Substitutions in a nanobody designed against Cas2

A protein surface that mixes apolar side chains with charged and amide groups poses a double problem: a binder has to cover the apolar parts closely without burying polar groups that lack a partner. The site examined here, formed mainly by strands and loops, was of this kind. It belonged to the CRISPR-associated endoribonuclease Cas2 from Eubacteriales, and the binder was a 115-residue nanobody (VHH). All structures and binding effects described here came from computation, and none from experiment.

Target sequence: MRVIVFFDLPVLTESNRREYRTFRKFLIKSGFMMVQESVYCKLAQNSSVADIVVDNIKKNKPPEGLVQVLRVTEKQYNKMDFIVGEIIYVQ

Starting nanobody sequence: QVQLQESGGGLVQAGGSLRLSCAASGSTVRNKVITWYRQAPGKQREWVATMFRLNLTFYASSVEGRFTLSRDNAKNTVYLQMNSLKPEDTAVYYCNLVANAREYWGQGTQVTVSS

Residues were numbered sequentially along each chain, without an antibody numbering scheme. Every substitution was made in the binder, and each step was compared with the parent sequence, meaning the best design up to that point.

Step 1. With V to Q at position 98 and A to K at position 99, both in CDR3, predicted binding came out weaker than for the parent sequence. Binder V98 had rested against target D8 and L66, while A99 only grazed D8. The variant could not be placed reliably on the target. Two longer, polar side chains may have been hard to accommodate here, but their effects could not be separated, and neither was kept.

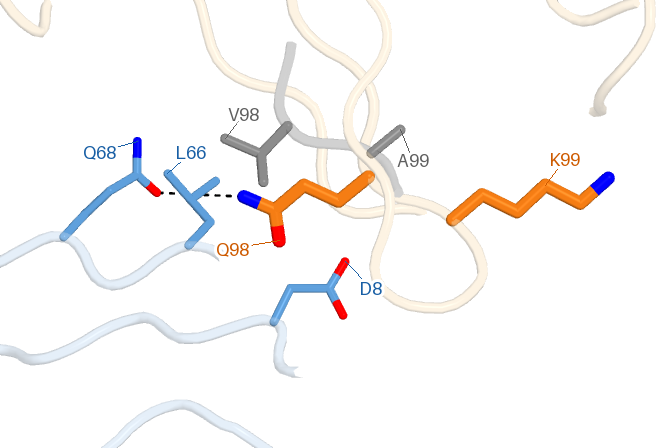
V to Q at position 98 and A to K at position 99 beside target D8, L66 and Q68, with old side chains gray, new ones orange and target residues blue. Throughout, dashed lines are the polar contacts of just the one model drawn; only those that persist from model to model count as bonds in the text.

Step 2. The net result of R to F at position 102, in CDR3, was poorer predicted binding. Binder R102 had made only marginal contact with target L66, and the variant gave no dependable model of the complex. So faint a contact did not explain the loss, although an aromatic ring may have suited the loop less well than a flexible, charged side chain. The arginine stayed.

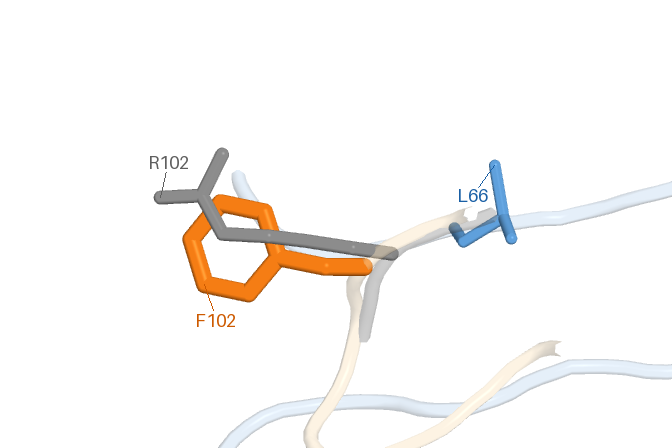
R to F at position 102, shown with target L66.

Step 3. In terms of predicted binding, A to H at position 101, in CDR3, was an improvement over the parent sequence. Binder A101 had formed a backbone hydrogen bond to target D8 and lain against D8 and G65. H101 kept that bond, added another to D8, and packed against D8, L9 and P10 of the target. An imidazole can donate a hydrogen bond while offering a flat face to apolar neighbors, which probably suited this acidic residue and the adjoining loop. The substitution was carried forward.

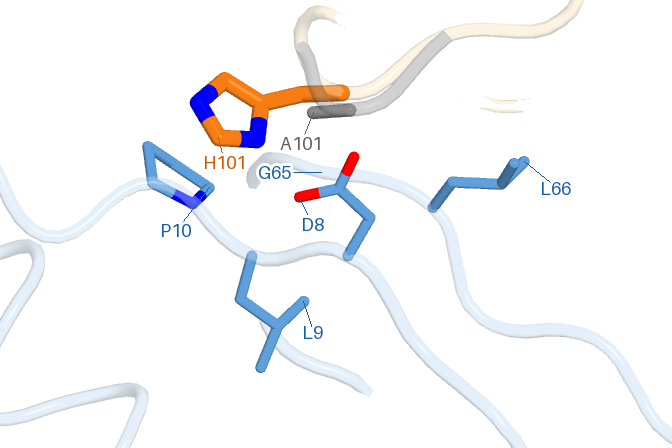
A to H at position 101, shown with target D8, L9, P10, G65 and L66.

Step 4. With F to Q at position 52, in CDR2, binding was predicted to be far weaker than for the parent sequence. Binder F52 had sat against F6 and V39, two apolar strand residues of the target. With glutamine, the binding mode became uncertain. An amide was presumably a poor replacement for a phenyl ring on a surface whose side chains offered it no hydrogen bonds. F52 was retained.

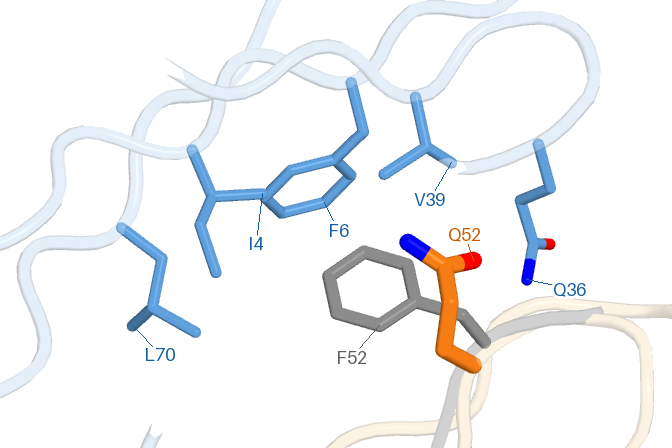
F to Q at position 52, with the variant laid onto the parent pose near target I4, F6, Q36, V39 and L70.

Step 5. The outcome of H to K at position 101 was much poorer predicted binding. The histidine had hydrogen-bonded to target D8 and packed on D8, L9 and P10, whereas the lysine variant yielded no trustworthy pose. A positive charge near an aspartate might have seemed favorable, yet even alanine had supported a defined complex. This suggested that the position rewarded a compact shape and a well-placed donor more than charge. H101 remained.

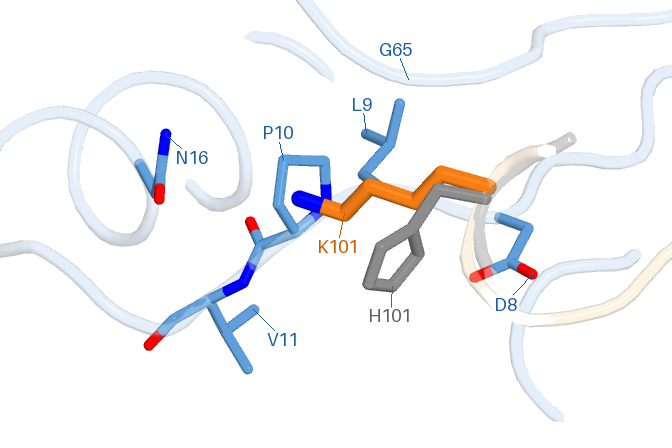
H to K at position 101, with the variant laid onto the parent pose near target D8, L9, P10, V11, N16 and G65.

Step 6. For modelled binding, L to G at position 56, in CDR2, was a large setback relative to the parent sequence. Binder L56 had packed against target M80, and without it no well-defined complex emerged. Glycine removed an apolar partner for the methionine and may also have loosened the loop. The substitution was discarded.

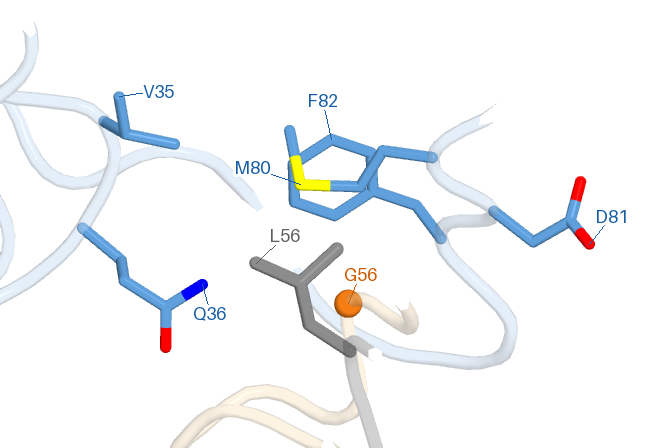
L to G at position 56, shown with target V35, Q36, M80, D81 and F82.

Step 7. With V to F at position 33, in CDR1, computed binding came out stronger than for the parent sequence. Binder V33 had reached only F6 of the target. F33 packed on F6, F7 and V39, and binder F52 gained contact with target I4. The larger ring appeared to fill space over the apolar strands that valine had left open. This variant became the parent.

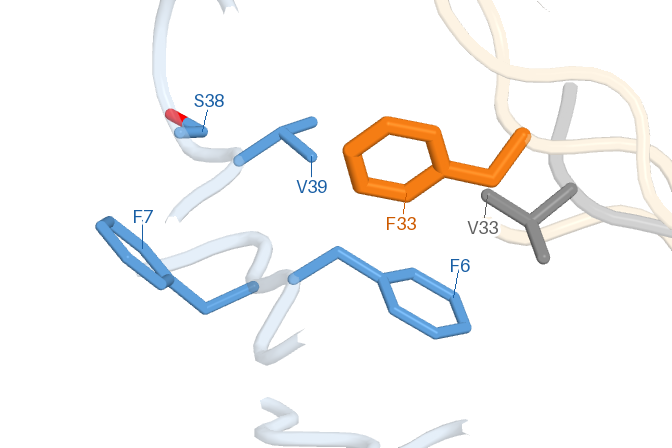
V to F at position 33, shown with target F6, F7, S38 and V39.

Step 8. Changing N to L at position 55, in CDR2, led to much poorer predicted binding. Binder N55 had scarcely brushed target I88, and the leucine variant could not be positioned with confidence. The contacts did not account for so large an effect. Asparagine often supports turns through backbone angles that leucine disfavors, so a change in loop shape was one possibility. N55 was kept.

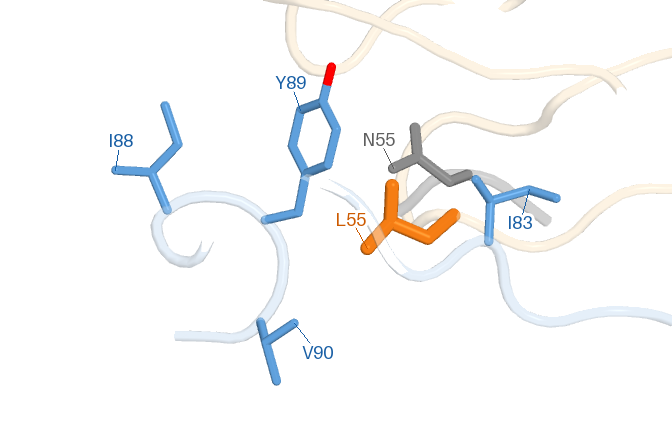
N to L at position 55, shown with target I83, I88, Y89 and V90.

Step 9. In terms of expected binding, Y to G at position 59, in CDR2, fell far short of the parent sequence. The backbone hydrogen bond from this position to target Q76 survived, while binder E103, in another loop, lost its hydrogen bond to target Q68. These contacts offered little explanation for the size of the decline. The tyrosine may have helped to hold the nanobody's own structure in place, and it was retained.

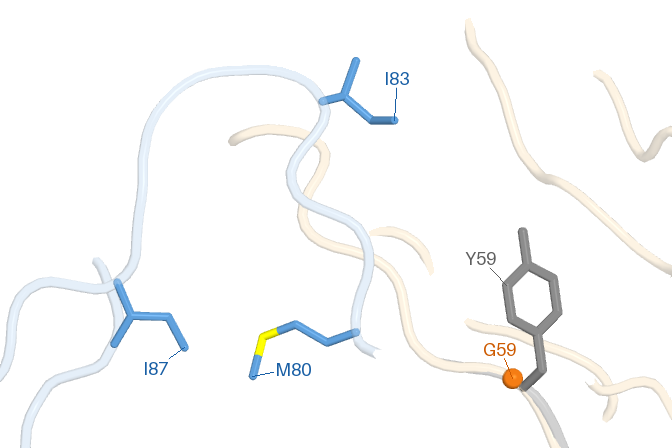
Y to G at position 59, shown with target M80, I83 and I87.

Step 10. With F to L at position 58, in CDR2, predicted binding was stronger than for the parent sequence. Binder F58 had packed on target I4, V72, Y77 and M80, of which L58 retained only M80. Elsewhere, however, binder W47 gained contact with target V72, and binder T50 with target F6. The smaller side chain, still apolar, may have allowed its neighbors to settle closer to the target. The leucine was carried forward.

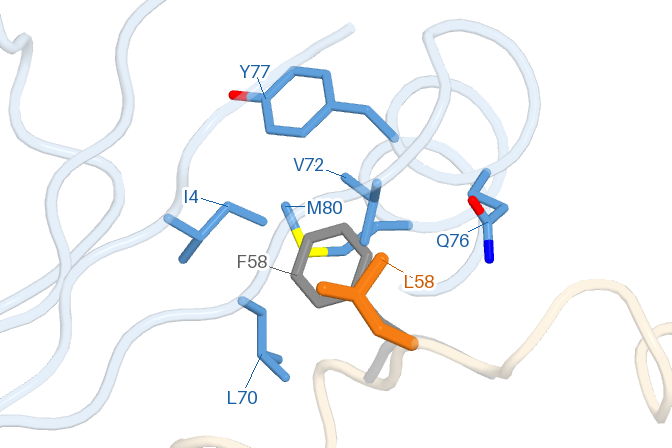
F to L at position 58, shown with target I4, L70, V72, Q76, Y77 and M80.

Step 11. The joint result of R to K at position 53 and L to Q at position 58, both in CDR2, was much poorer predicted binding. In the parent, binder R53 had lain against target Q36, made a backbone hydrogen bond to it, and hydrogen-bonded to the backbone of target E37. Binder L58 had rested on target M80. No credible arrangement was found for the variant. Either the loss of the guanidinium group or an amide beside the methionine could have been responsible, and this step alone could not distinguish them. Both were dropped.

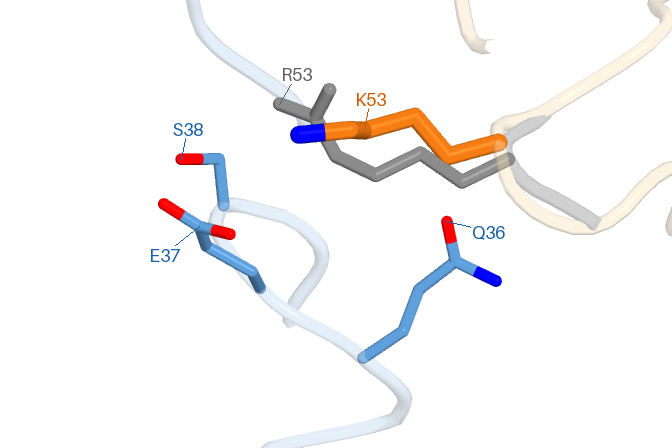
R to K at position 53, with the variant laid onto the parent pose near target Q36, E37 and S38.

Step 12. For predicted binding, N to Q at position 96 together with V to A at position 98, both in CDR3, was a gain over the parent sequence. Binder N96 had hardly reached target Q68, whereas the longer Q96 hydrogen-bonded to it. A98 only skimmed target D8, L66 and Q68, where valine had packed on D8 and L66. Binder H101 gained a main-chain hydrogen bond with the backbone of target L66, and binder E103 packed on L66 while giving up its bond to Q68. A longer amide and a smaller neighbor may have let the loop reseat, though neither could be credited alone. Both were carried forward.

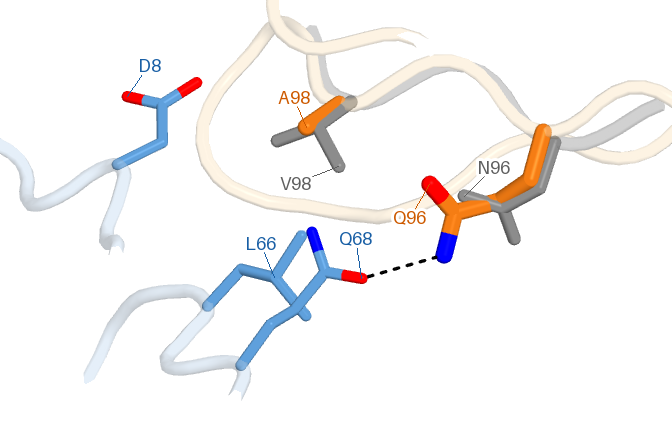
N to Q at position 96 and V to A at position 98, shown with target D8, L66 and Q68.

Step 13. With L to D at position 54, in CDR2, modelled binding came out far weaker than for the parent sequence. Binder L54 had been in only light contact with target I83 and I88, and the aspartate variant had no reliable pose. A carboxylate near these isoleucines may have lost hydration without gaining a partner, a cost that could exceed the value of the original contacts. L54 stayed.

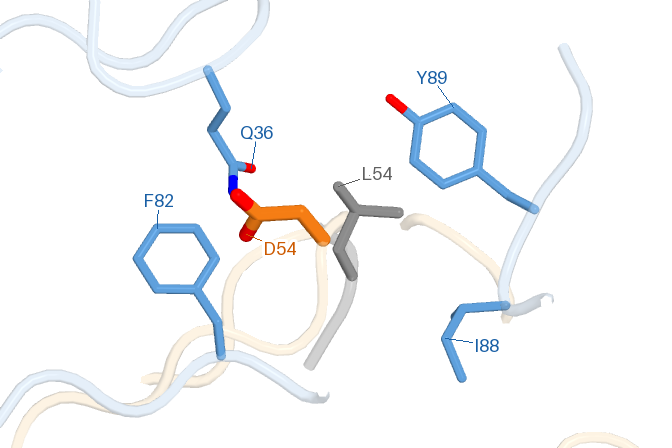
L to D at position 54, with the variant laid onto the parent pose near target Q36, F82, I88 and Y89.

Step 14. On its own, R to K at position 53 left predicted binding essentially unaffected. K53 preserved the backbone hydrogen bond to target Q36, but lost the arginine's packing on Q36 and its bond to the backbone of target E37. Those contacts therefore seemed dispensable when a flexible cation remained. The result also pointed to Q58 as the likelier cause of the loss in step 11, although the parent had since changed. With no gain, R53 was kept.

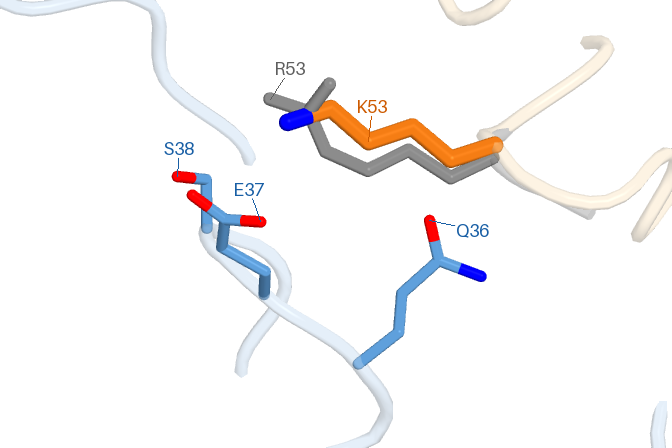
R to K at position 53, shown with target Q36, E37 and S38.

Step 15. In terms of computed binding, F to M at position 33 was a large decline from the parent sequence. Binder F33 had by then covered target F6, F7, S38 and V39, whereas M33 reached only F6. Binder T50 and F52 both lost contact with target F6, and R53 no longer packed on target Q36. A new salt bridge from R53 to target E37 and new packing of A98 on target F6 did not compensate. As with valine, apolar character alone seemed insufficient, and the broad, rigid ring probably helped to seat the surrounding residues. F33 was retained.

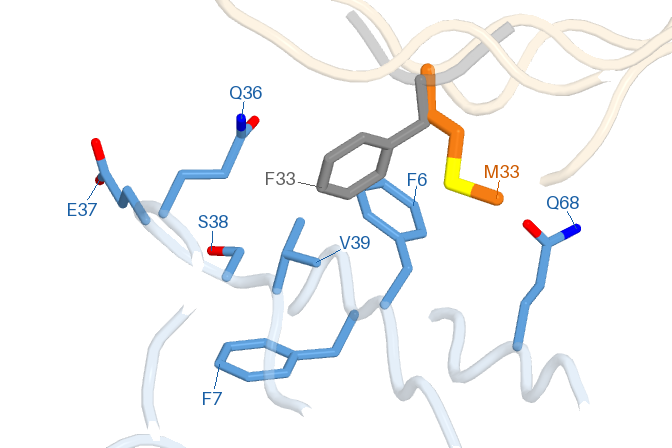
F to M at position 33, shown with target F6, F7, Q36, E37, S38, V39 and Q68.

Step 16. With R to W at position 53, predicted binding came out weaker than for the parent sequence. Like lysine, W53 kept the backbone hydrogen bond to target Q36 and lost the other contacts with Q36 and E37, so the contacts did not explain why it fared worse. A bulky, neutral ring may have suited the surroundings of the acidic E37 less well than either cation. The substitution was rejected.

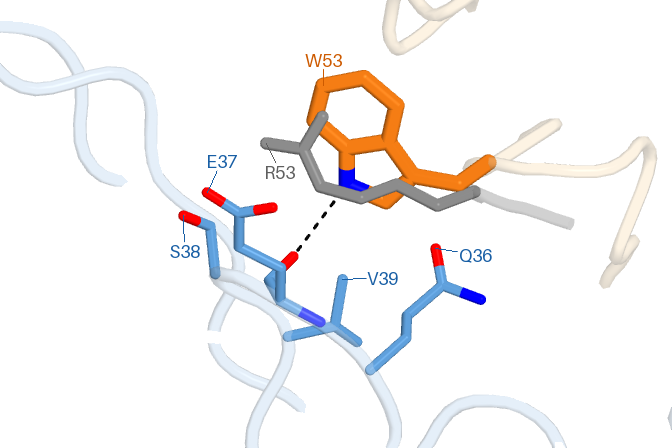
R to W at position 53, shown with target Q36, E37, S38 and V39.

The best design overall was that of step 12, which differed from the start in having F33, L58, Q96, A98 and H101. It was predicted to bind far better than the starting nanobody, and its interface was modelled with confidence.

Final nanobody sequence: QVQLQESGGGLVQAGGSLRLSCAASGSTVRNKFITWYRQAPGKQREWVATMFRLNLTLYASSVEGRFTLSRDNAKNTVYLQMNSLKPEDTAVYYCQLAANHREYWGQGTQVTVSS

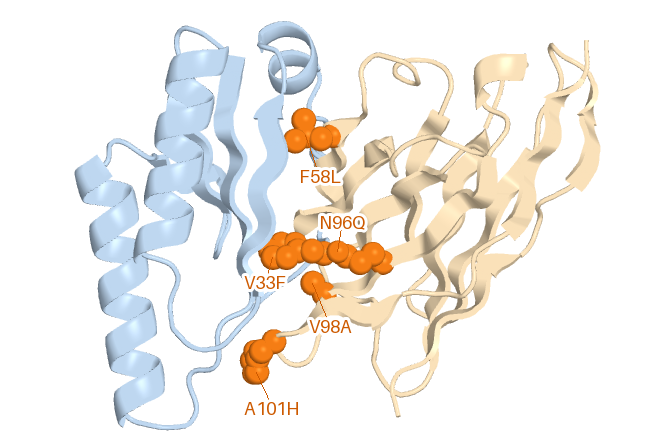
The whole final complex, with the target pale blue, the binder pale orange and the side chains that differ from the start as orange spheres.

Taken together, the predictions favored an apolar center, with phenylalanine at binder positions 33 and 52 over target F6 and V39, and leucine at 56 and 58 against target M80. Binder W47 and T50 extended this packing. Around it, they favored histidine at 101 for target D8 and its loop, glutamine at 96 for target Q68 in combination with alanine at 98, and arginine or lysine at 53 beside target Q36 and E37. In the final model, binder Y59 and S61 also hydrogen-bonded to target Q76, and binder E64 formed a salt bridge with target K79.

The predictions disfavored polar replacements at 52, 54 and probably 58, glycine at 56 or 59, methionine at 33, lysine at 101, tryptophan at 53, and glutamine at 98 paired with lysine at 99. They also favored leaving N55 and R102 in place, even though these residues made little contact with the target.